The surface covered by this nanobody on its target, the bacterial chromosome partitioning protein ParB, is formed mostly by helices, with a few adjoining loop residues. Methionine, phenylalanine and aliphatic side chains lie there among several glutamates, a lysine and an arginine.

Target sequence: MISKIGRFLDPIIVVRAQKPLEETVTYWTPNGHHRLSAMKTLGAKSITAIVVPEPSVAYQILALNTEKAHNLREKSLEVIRMYREFAHIGELGEDACVLEFEEPAFITLGLCYEARPRFSGGAYHPVLKRLDNFLTCSCREALKTRQERAKRLLELDDLIVEKVEALKARGLTSPYLKSFVVARVNPIRFRPKDAPPLSFDDAIDRMKTAAEKFTPDKIRTEDLAKSGGTPDEVE

Starting nanobody: QWQLVESGGGLVQAGGSLRLSCTASGFLVSRALTGWYRQTAGNEREWVAFIAITGITKYADSVKGRFTISRDNAKNTVYLQMNSLKPEDTAVYYCAAISRGQPRFSWGQGTPVTVSS

Predicted structure:
């Protein structure tokens, strides 16, 4: 199942026209316009599409994926605002408040969203779901660790954005470029199941090293078309 | 929108007991972290106890073993049972609540407690 909506890196979503607008088979796309334009600019002669049977299905797919990206930012900012209140009152541990915070990743991402208003955390969320954990000390003490984790993630983000900009400089534009680059540098994706768990710090260090070695010039248009992930926030 | 109304405060002799109540409206206590704070004149509010959505309770060291926080979801009410009261427990007691949908503490108006020697 495709969990991402109509962006350059994923197949566009099209609906076969029910009324003939032209004399042959026609399609329309509720949100693939910019991706189609971008592929033409790159010289592509064709584009991969998912044909859905009805407009309502296309809109449901768009709504779910757009809502998913929007919900991550909103949830993370809500969580960190509440977290700061807990840190002021002293004796609360993160592990006593697991339902309040929902995911440990929302704490770390929330700090990133606060520090960088244009931060797009969707690319990192799948990685953080595997790496981040609730801490057992008080939220006051744990906040120091959370701030360091956010700082290290933002340092990685500097490298990732640099590679994304290099891809854009080659004419490859897409809201999914960041997710593509992050997926290529993700060390967890290829770990044997019986390997020791990576610490947060070790995983970020490996991602930094892989990001430094990432070669934008070797990326092909078809590599982008096969990628998946959470769409970046483009607004 | 969120309202918290404390009751049950009053004058009590050292060694005695009081039960404070905090009735919530505008939200469900079962879906928020709720707690009790207290404040003496000239000082900042001091945390006393909280109850998490899971039902996990935590207490300040100064009240452990003497105070018990609980909630009644059907009445949408949080309680603070205060036993073995000491003159040092004299304060205005405030109910507080917070959730992700409202990520700043909401406060009641407070209920004064005086513990006489």
């Amino acid at each position: 199942m495709i969990s991402k909506i109509g962006r350059f890196l994923d197949p566009i979503i099209v609906v076969r026209a029910q009324k003939p607008l032209e004399e042959t088979v026609t399609y329309w796309t509720p949100n693939g316009h910019h991706r189609l334009s971008a592929m033409k600019t790159l010289g592509a002669k064709s584009i991969t599409a998912i044909v859905v049977p009805e407009p309502s299905v296309a809109y449901q797919i768009l709504a779910l994926n757009t809502e998913k990206a929007h919900n991550l930012r909103e949830k993370s900012l809500e969580v960190i605002r509440m977290y700061r209140e807990f840190a002021h009152i002293g004796e609360l541990g993160e592990d006593a408040c697991v339902l309040e915070f929902e995911e440990p990743a929302f704490i770390t991402l929330g700090l990133c969203y606060e520090a960088r208003p244009r931060f797009s955390g969707g690319a990192y969320h799948p990685v953080l779901k595997r790496l981040d954990n609730f801490l057992t000390c008080s939220c006051r003490e744990a906040l120091k660790t959370r701030q360091e984790r956010a700082k290290r993630l933002l340092e990685l983000d500097d490298l990732i954005v640099e590679k994304v900009e290099a891809l854009k400089a080659r004419g490859l534009t897409s809201p999914y470029l960041k997710s593509f680059v992050v997926a290529r540098v993700n060390p967890i994706r290829f770990r044997p199941k019986d390997a020791p768990p990576l610490s947060f710090d070790d995983a970020i260090d490996r991602m930094k090293t892989a990001a430094e070695k990432f070669t934008p010039d070797k990326i092909r248009t078809e590599d982008l078309a096969k990628s998946g992930g959470t769409p970046d926030e483009v607004e | 929108q969120w309202q918290l109304v404390e009751s049950g405060g009053g004058l009590v002799q050292a060694g005695g007991s009081l039960r404070l109540s905090c009735t919530a409206s505008g939200f469900l206590v079962s879906r928020a972290l709720t707690g009790w704070y207290r404040q003496t004149a000239g000082n900042e509010r001091e945390w006393v106890a909280f109850i998490a959505i899971t039902g996990i309770t935590k207490y300040a060291d100064s009240v452990k073993g003497r105070f018990t926080i609980s909630r009644d979801n059907a009445k949408n009410t949080v309680y603070l049972q205060m036993n073995s009261l000491k003159p040092e427990d004299t304060a205005v007691y405030y109910c507080a609540a917070i959730s992700r949908g409202q990520p700043r503490f909401s406060w009641g108006q407070g209920t004064p407690v005086t513990v006489s020697s």

The structures and binding outcomes described here all come from computational prediction, and none is measured. Residues are numbered sequentially along each chain, not by an antibody scheme. Each trial makes one change to the parent, meaning the best design so far, and is compared with it.

In the starting model, all three complementarity-determining regions (CDRs) of the binder reach the target. CDR1 meets target Phe86 and Leu92, CDR2 covers Leu92, Ala96, Leu99 and Glu100, and CDR3 lies along the stretch from Lys75 to Ile89 while also reaching Glu102. The binder's framework residues Tyr37 and Trp47 touch target Ile89 and Glu91, respectively.

## Trial 1: P103F

The CDR3 change P103F is predicted to weaken binding greatly. In the parent, Pro103 rests against the target's helical residues Arg81 and Met82, whereas the phenylalanine variant cannot be placed reliably on the target. Proline is compact and restricts the backbone, so the loss could reflect added bulk, a looser loop or both.

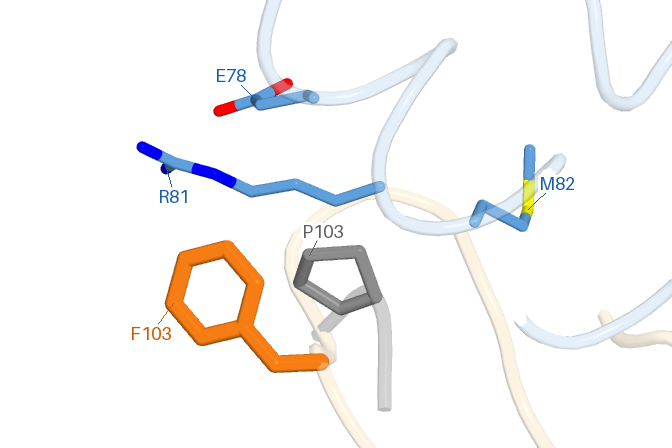
P103F beside target Glu78, Arg81 and Met82, with the old side chain gray, the new one orange and target residues blue, as in all close-ups. The close-ups each come from a single predicted structure, whose polar contacts are dashed; the text goes by what most predictions agree on, which may be fewer bonds.

## Trial 2: L33I

With L33I in CDR1, predicted affinity is lower than the parent's. Leu33 contacts target Phe86 and Leu92, while isoleucine meets Met82 and Glu100 instead. Elsewhere, binder Trp47 gains target Leu92, and binder Arg104 and the Phe105 backbone engage target Glu85, but CDR2 loses the contacts of Ile53 with target Leu99 and Ile56 with target Ala96. Branching closer to the backbone may leave the side chain less able to reach the hydrophobic patch around Phe86.

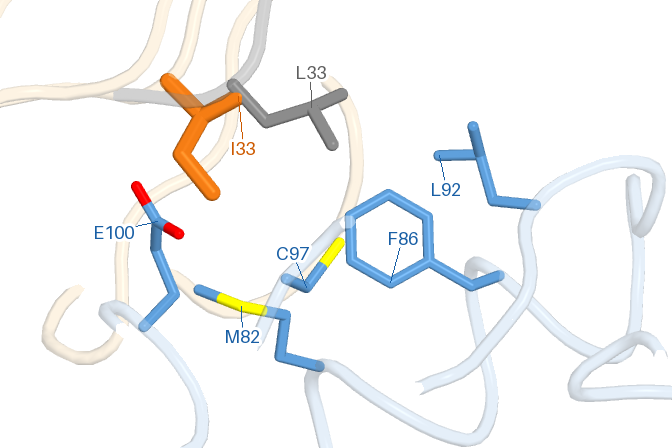
L33I with target Met82, Phe86, Leu92, Cys97 and Glu100.

## Trial 3: R104I

The CDR3 variant R104I underperforms in silico by a wide margin. Arg104 only grazes target Glu85, yet isoleucine here leaves the complex without a dependable predicted arrangement. So marginal a contact does not explain the result. The position may be largely exposed to water and better suited to a polar side chain.

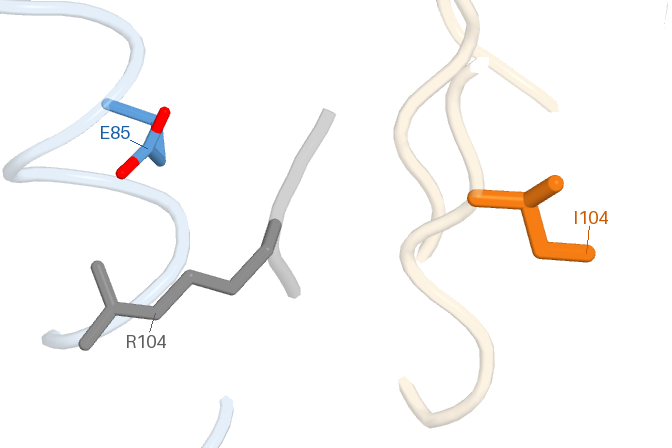
R104I near target Glu85, with the variant overlaid on the parent's pose.

## Trial 4: R100F

Predicted affinity is much lower after R100F, also in CDR3. The parent's Arg100 forms salt bridges with target Glu78 and Glu102 and lies against Val79 and Met82, although it sits near the like charge of Lys75. No reliable binding mode emerges for the variant. Phenylalanine offers nonpolar surface but cannot pair with glutamates, which suggests that the salt bridges outweigh any repulsion from the lysine.

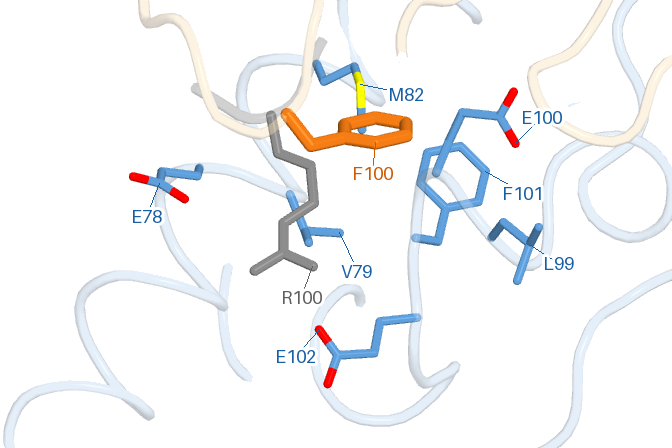
R100F superimposed on the parent's pose, among target residues including Glu78, Val79, Met82 and Glu102.

## Trial 5: F105Y

F105Y, which adds a hydroxyl to a CDR3 ring, is predicted to weaken binding. Phe105 lies against target Glu85 and Ile89, and tyrosine keeps only the Ile89 contact. The hydroxyl may displace the ring, or be partly buried without a hydrogen-bond partner to replace the water it gives up.

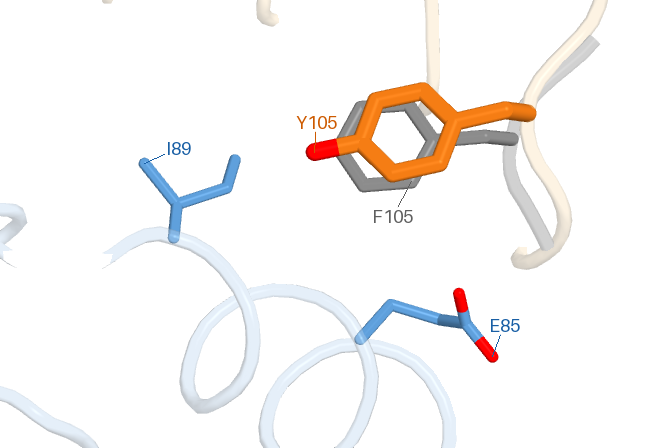
F105Y next to target Glu85 and Ile89.

## Trial 6: P103L

Placing leucine in CDR3 through P103L gives a much lower predicted affinity. Where proline sits against target Arg81 and Met82, the variant has no trustworthy placement from which to read contacts. An aliphatic side chain thus fares as poorly as phenylalanine, implying that hydrophobicity alone cannot replace the shape or rigidity of proline.

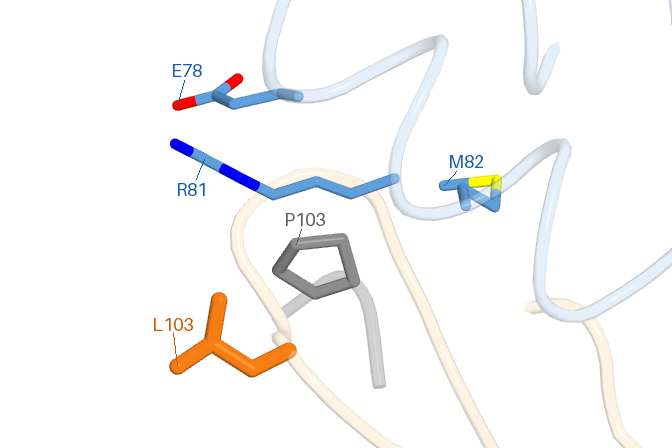
P103L with target Glu78, Arg81 and Met82.

## Trial 7: F50W

F50W, at the start of CDR2, underperforms the parent in silico. Both rings contact target Leu92. In the variant, binder Phe105 also reaches target Phe86, and binder Arg100 is no longer close to target Lys75. These shifts look harmless or helpful, so the contacts do not account for the decline, though the larger indole may fit less comfortably.

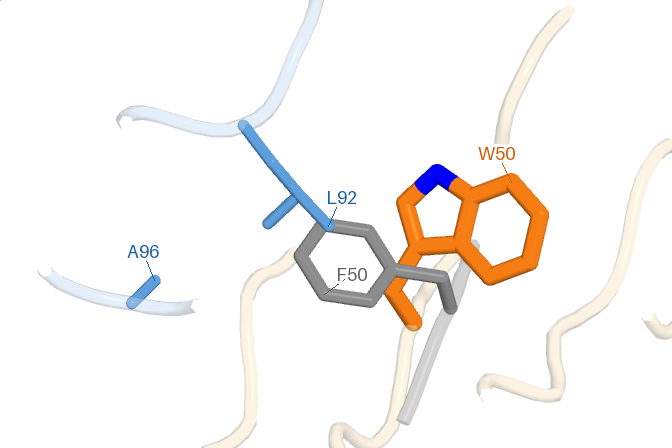
F50W beside target Leu92 and Ala96.

## Trial 8: A52L

The CDR2 change A52L is predicted to strengthen binding. Ala52 scarcely reaches target Ala96 and Glu100, whereas leucine settles against both and against Leu92. The longer nonpolar side chain probably fills space that a methyl group leaves open. Binder Ile56 gives up its own contact with target Ala96, and binder Arg100 no longer sits near target Lys75. A52L is carried forward in the new parent.

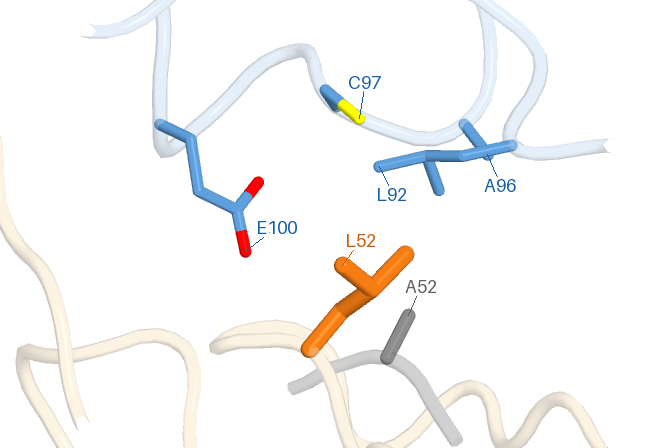
A52L among target Leu92, Ala96, Cys97 and Glu100.

## Trial 9: I56V

Shortening a CDR2 side chain with I56V leaves predicted affinity essentially unchanged. Now that the binder carries Leu52, Ile56 has no persistent contact with the target, and valine makes none either. The deleted carbon therefore appears to contribute little to the interface. The parent keeps Ile56.

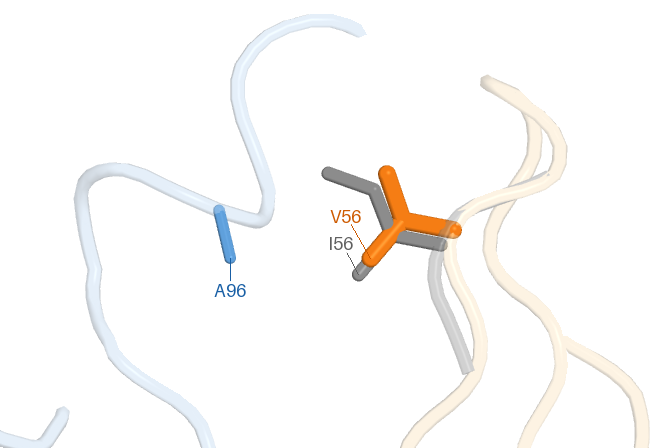
I56V with target Ala96.

## Trial 10: I98L

I98L in CDR3 is predicted to weaken binding sharply. Ile98 spans Met82, Glu85 and Phe86 on the target helix, but leucine retains only Met82. The disturbance extends to CDR2, where Leu52 loses target Leu92 and Ala96 and Ile53 loses target Leu99, although binder Lys58 picks up Leu92. Since the two side chains are isomers, the branching of isoleucine seems to matter for seating the binder. The change is not kept.

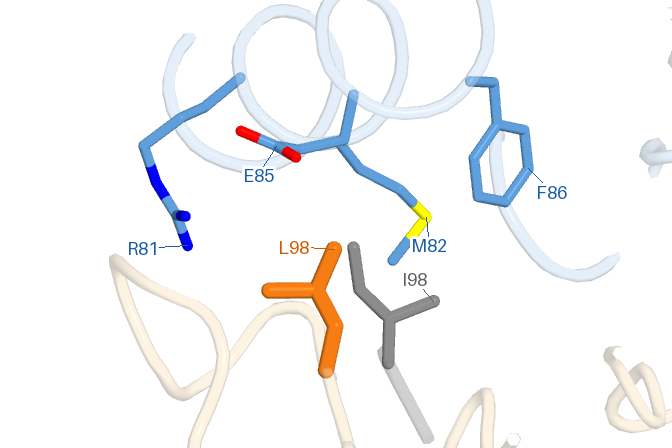
I98L with target Arg81, Met82, Glu85 and Phe86.

## Trial 11: P103R

The variant carrying P103R in CDR3 heavily underperforms in silico. The fit of proline against target Arg81 and Met82 gives way to a complex whose geometry is uncertain. Repulsion from Arg81 could contribute, but uncharged replacements fare similarly, making excess size or lost backbone restraint the likelier common cause.

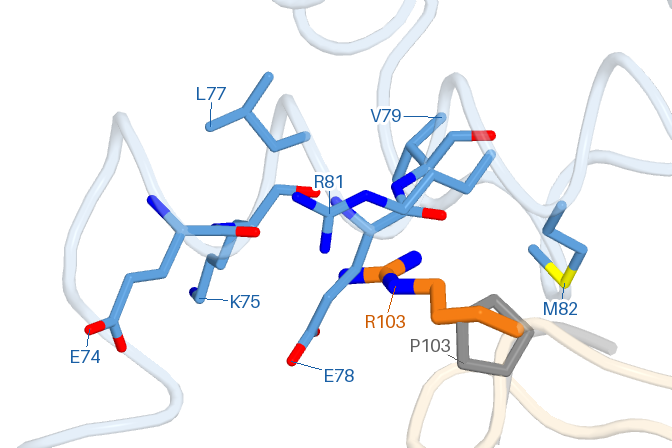
P103R overlaid on the parent's pose, with target residues including Lys75, Glu78, Arg81 and Met82.

## Trial 12: R104E

Predicted affinity is higher with R104E, a charge reversal in CDR3. Arginine brushes target Glu85, while glutamate makes a similarly faint contact with target Arg81. Binder Arg100 also comes to rest against target Lys75. Attraction to Arg81 or a small adjustment of the loop may be responsible, though such light contact cannot settle the matter. Together with R104I, the result suggests a position that prefers polar side chains. R104E joins A52L in the parent.

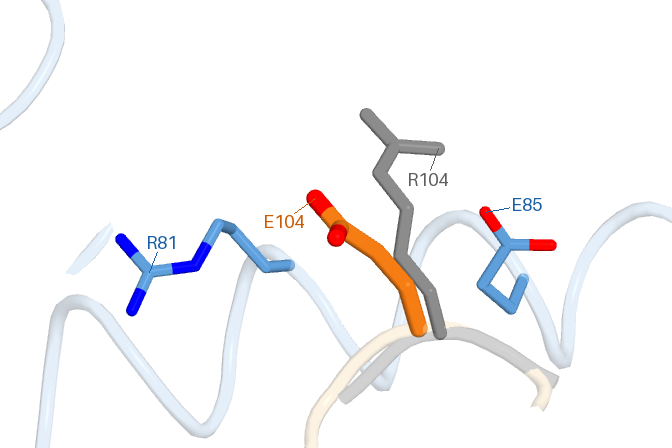
R104E near target Arg81 and Glu85.

## Trial 13: P103Y

P103Y, made next to the newly introduced CDR3 glutamate, gives a far lower predicted affinity. In this parent, Pro103 touches target Glu78 as well as Arg81 and Met82. With tyrosine, the binder finds no well-defined position on the target. Aromatic, aliphatic and charged replacements all behave alike, and all are larger than proline and lack its backbone ring, so crowding cannot be separated from an effect on loop shape.

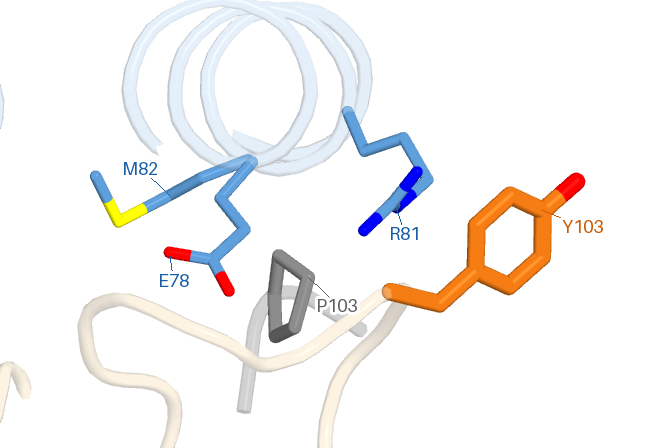
P103Y placed on the parent's pose, beside target Glu78, Arg81 and Met82.

## Trial 14: F50R

Introducing a charge into CDR2 with F50R is predicted to weaken binding severely. Phe50 now leans on target Ile89, a loop residue, and the arginine variant yields no credible model of the complex. A charged group is probably costly to bury beside this nonpolar surface. Given that tryptophan also underperforms, the site appears to favor a hydrophobic side chain of about the size of phenylalanine.

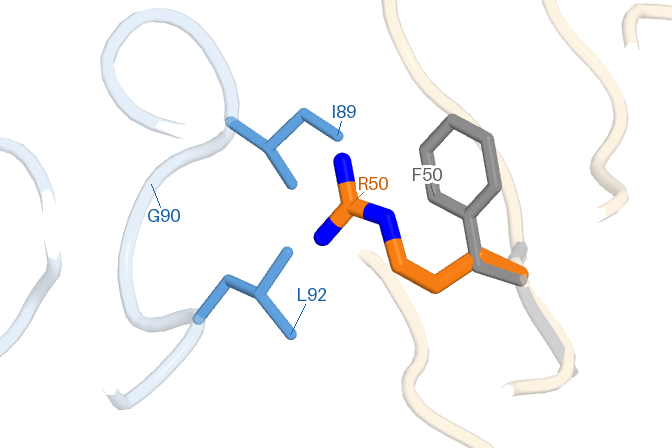
F50R superimposed on the parent's pose, with target Ile89, Gly90 and Leu92.

## Trial 15: L33F

The CDR1 variant L33F outperforms the parent in silico. Leu33 in this parent contacts only target Phe86, while phenylalanine keeps that contact and extends to Ile89, Leu92 and Glu100. The broad, flat ring plausibly covers more of the hydrophobic patch. This reading also fits L33I, in which the side chain loses touch with that patch. L33F is carried forward with A52L and R104E.

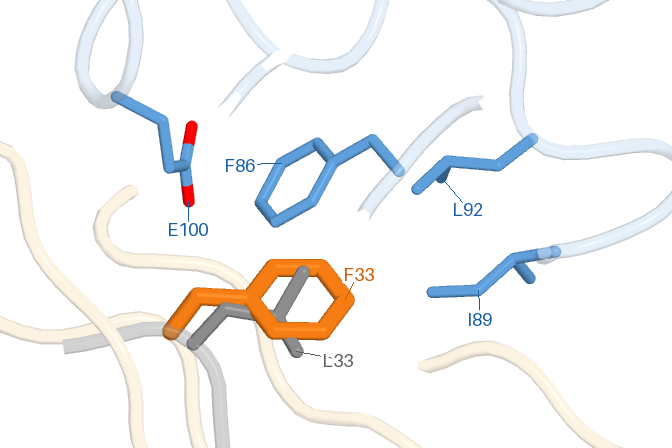
L33F among target Phe86, Ile89, Leu92 and Glu100.

## Trial 16: T54S

With T54S in CDR2, the design performs on a par with the parent in silico. Thr54 rests on target Leu99, which serine only skims, and binder Arg100 loses its contact with target Lys75. Neither that contact nor the threonine methyl group seems to contribute much. Thr54 stays in the parent.

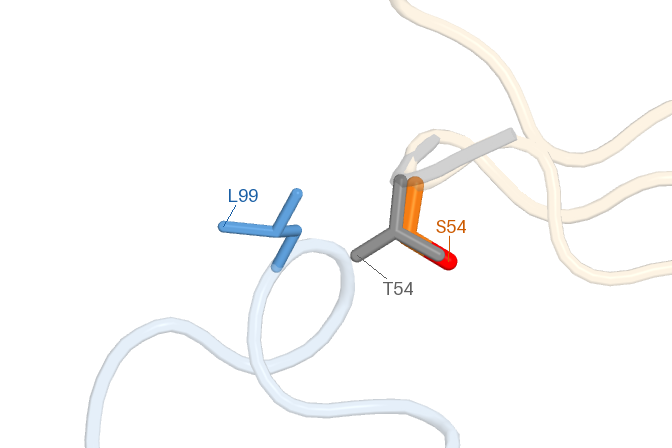
T54S next to target Leu99.

## Trial 17: S30N

S30N in CDR1 has no appreciable effect on predicted affinity. Neither serine nor asparagine stays in contact with the target, consistent with an exchange of small polar residues outside the interface. The parent retains Ser30.

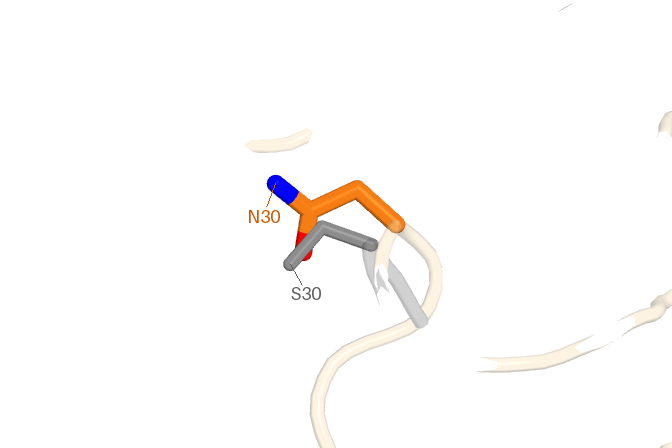
S30N, with no target residue near enough to be drawn.

## The final design and what the predictions favor

The best design overall combines L33F, A52L and R104E. Its predicted affinity is much higher than that of the starting nanobody, and its interface is modelled with confidence.

Final nanobody: QWQLVESGGGLVQAGGSLRLSCTASGFLVSRAFTGWYRQTAGNEREWVAFILITGITKYADSVKGRFTISRDNAKNTVYLQMNSLKPEDTAVYYCAAISRGQPEFSWGQGTPVTVSS

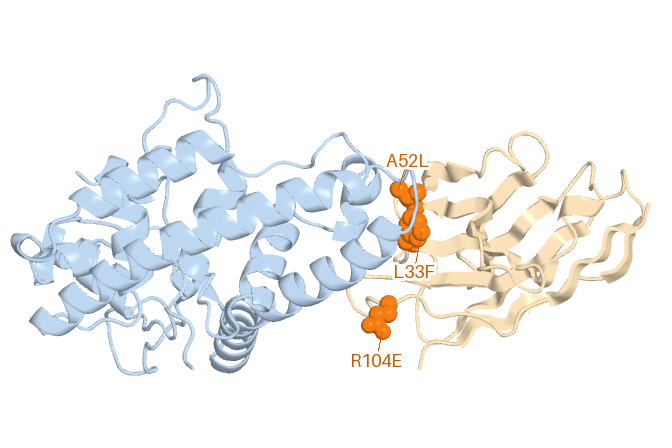
The whole final complex, with the target pale blue, the binder pale orange and the side chains changed by L33F, A52L and R104E as orange spheres.

The predictions favor closely fitted nonpolar side chains over the target's hydrophobic surface. Binder Phe33 covers target Phe86, Ile89 and Leu92, with binder Trp47 and Phe50 also meeting Ile89. In CDR2, Leu52 fills in against target Ala96 and Glu100, while Ile53 contacts target Leu99 and makes a backbone hydrogen bond to Glu100. In CDR3, Ile98 spans target Met82, Glu85 and Phe86, and Phe105 lies against Glu85.

On the more charged part of the site, the models favor arginine at binder position 100 to pair with target Glu78 and Glu102, proline at 103 against the helix, and a polar residue at 104, where glutamate near target Arg81 is the best of those tried. Binder positions 30, 54 and 56 accept conservative changes without predicted gain.

The changes to avoid, by these predictions, are larger residues in place of binder Pro103, hydrophobic replacements at 100 or 104, a positive charge or a bigger ring at 50, a ring hydroxyl at 105, and swaps between leucine and isoleucine at 33 or 98. Added bulk is favored where a nonpolar side chain appears to have room to reach more of the target, as at binder positions 33 and 52.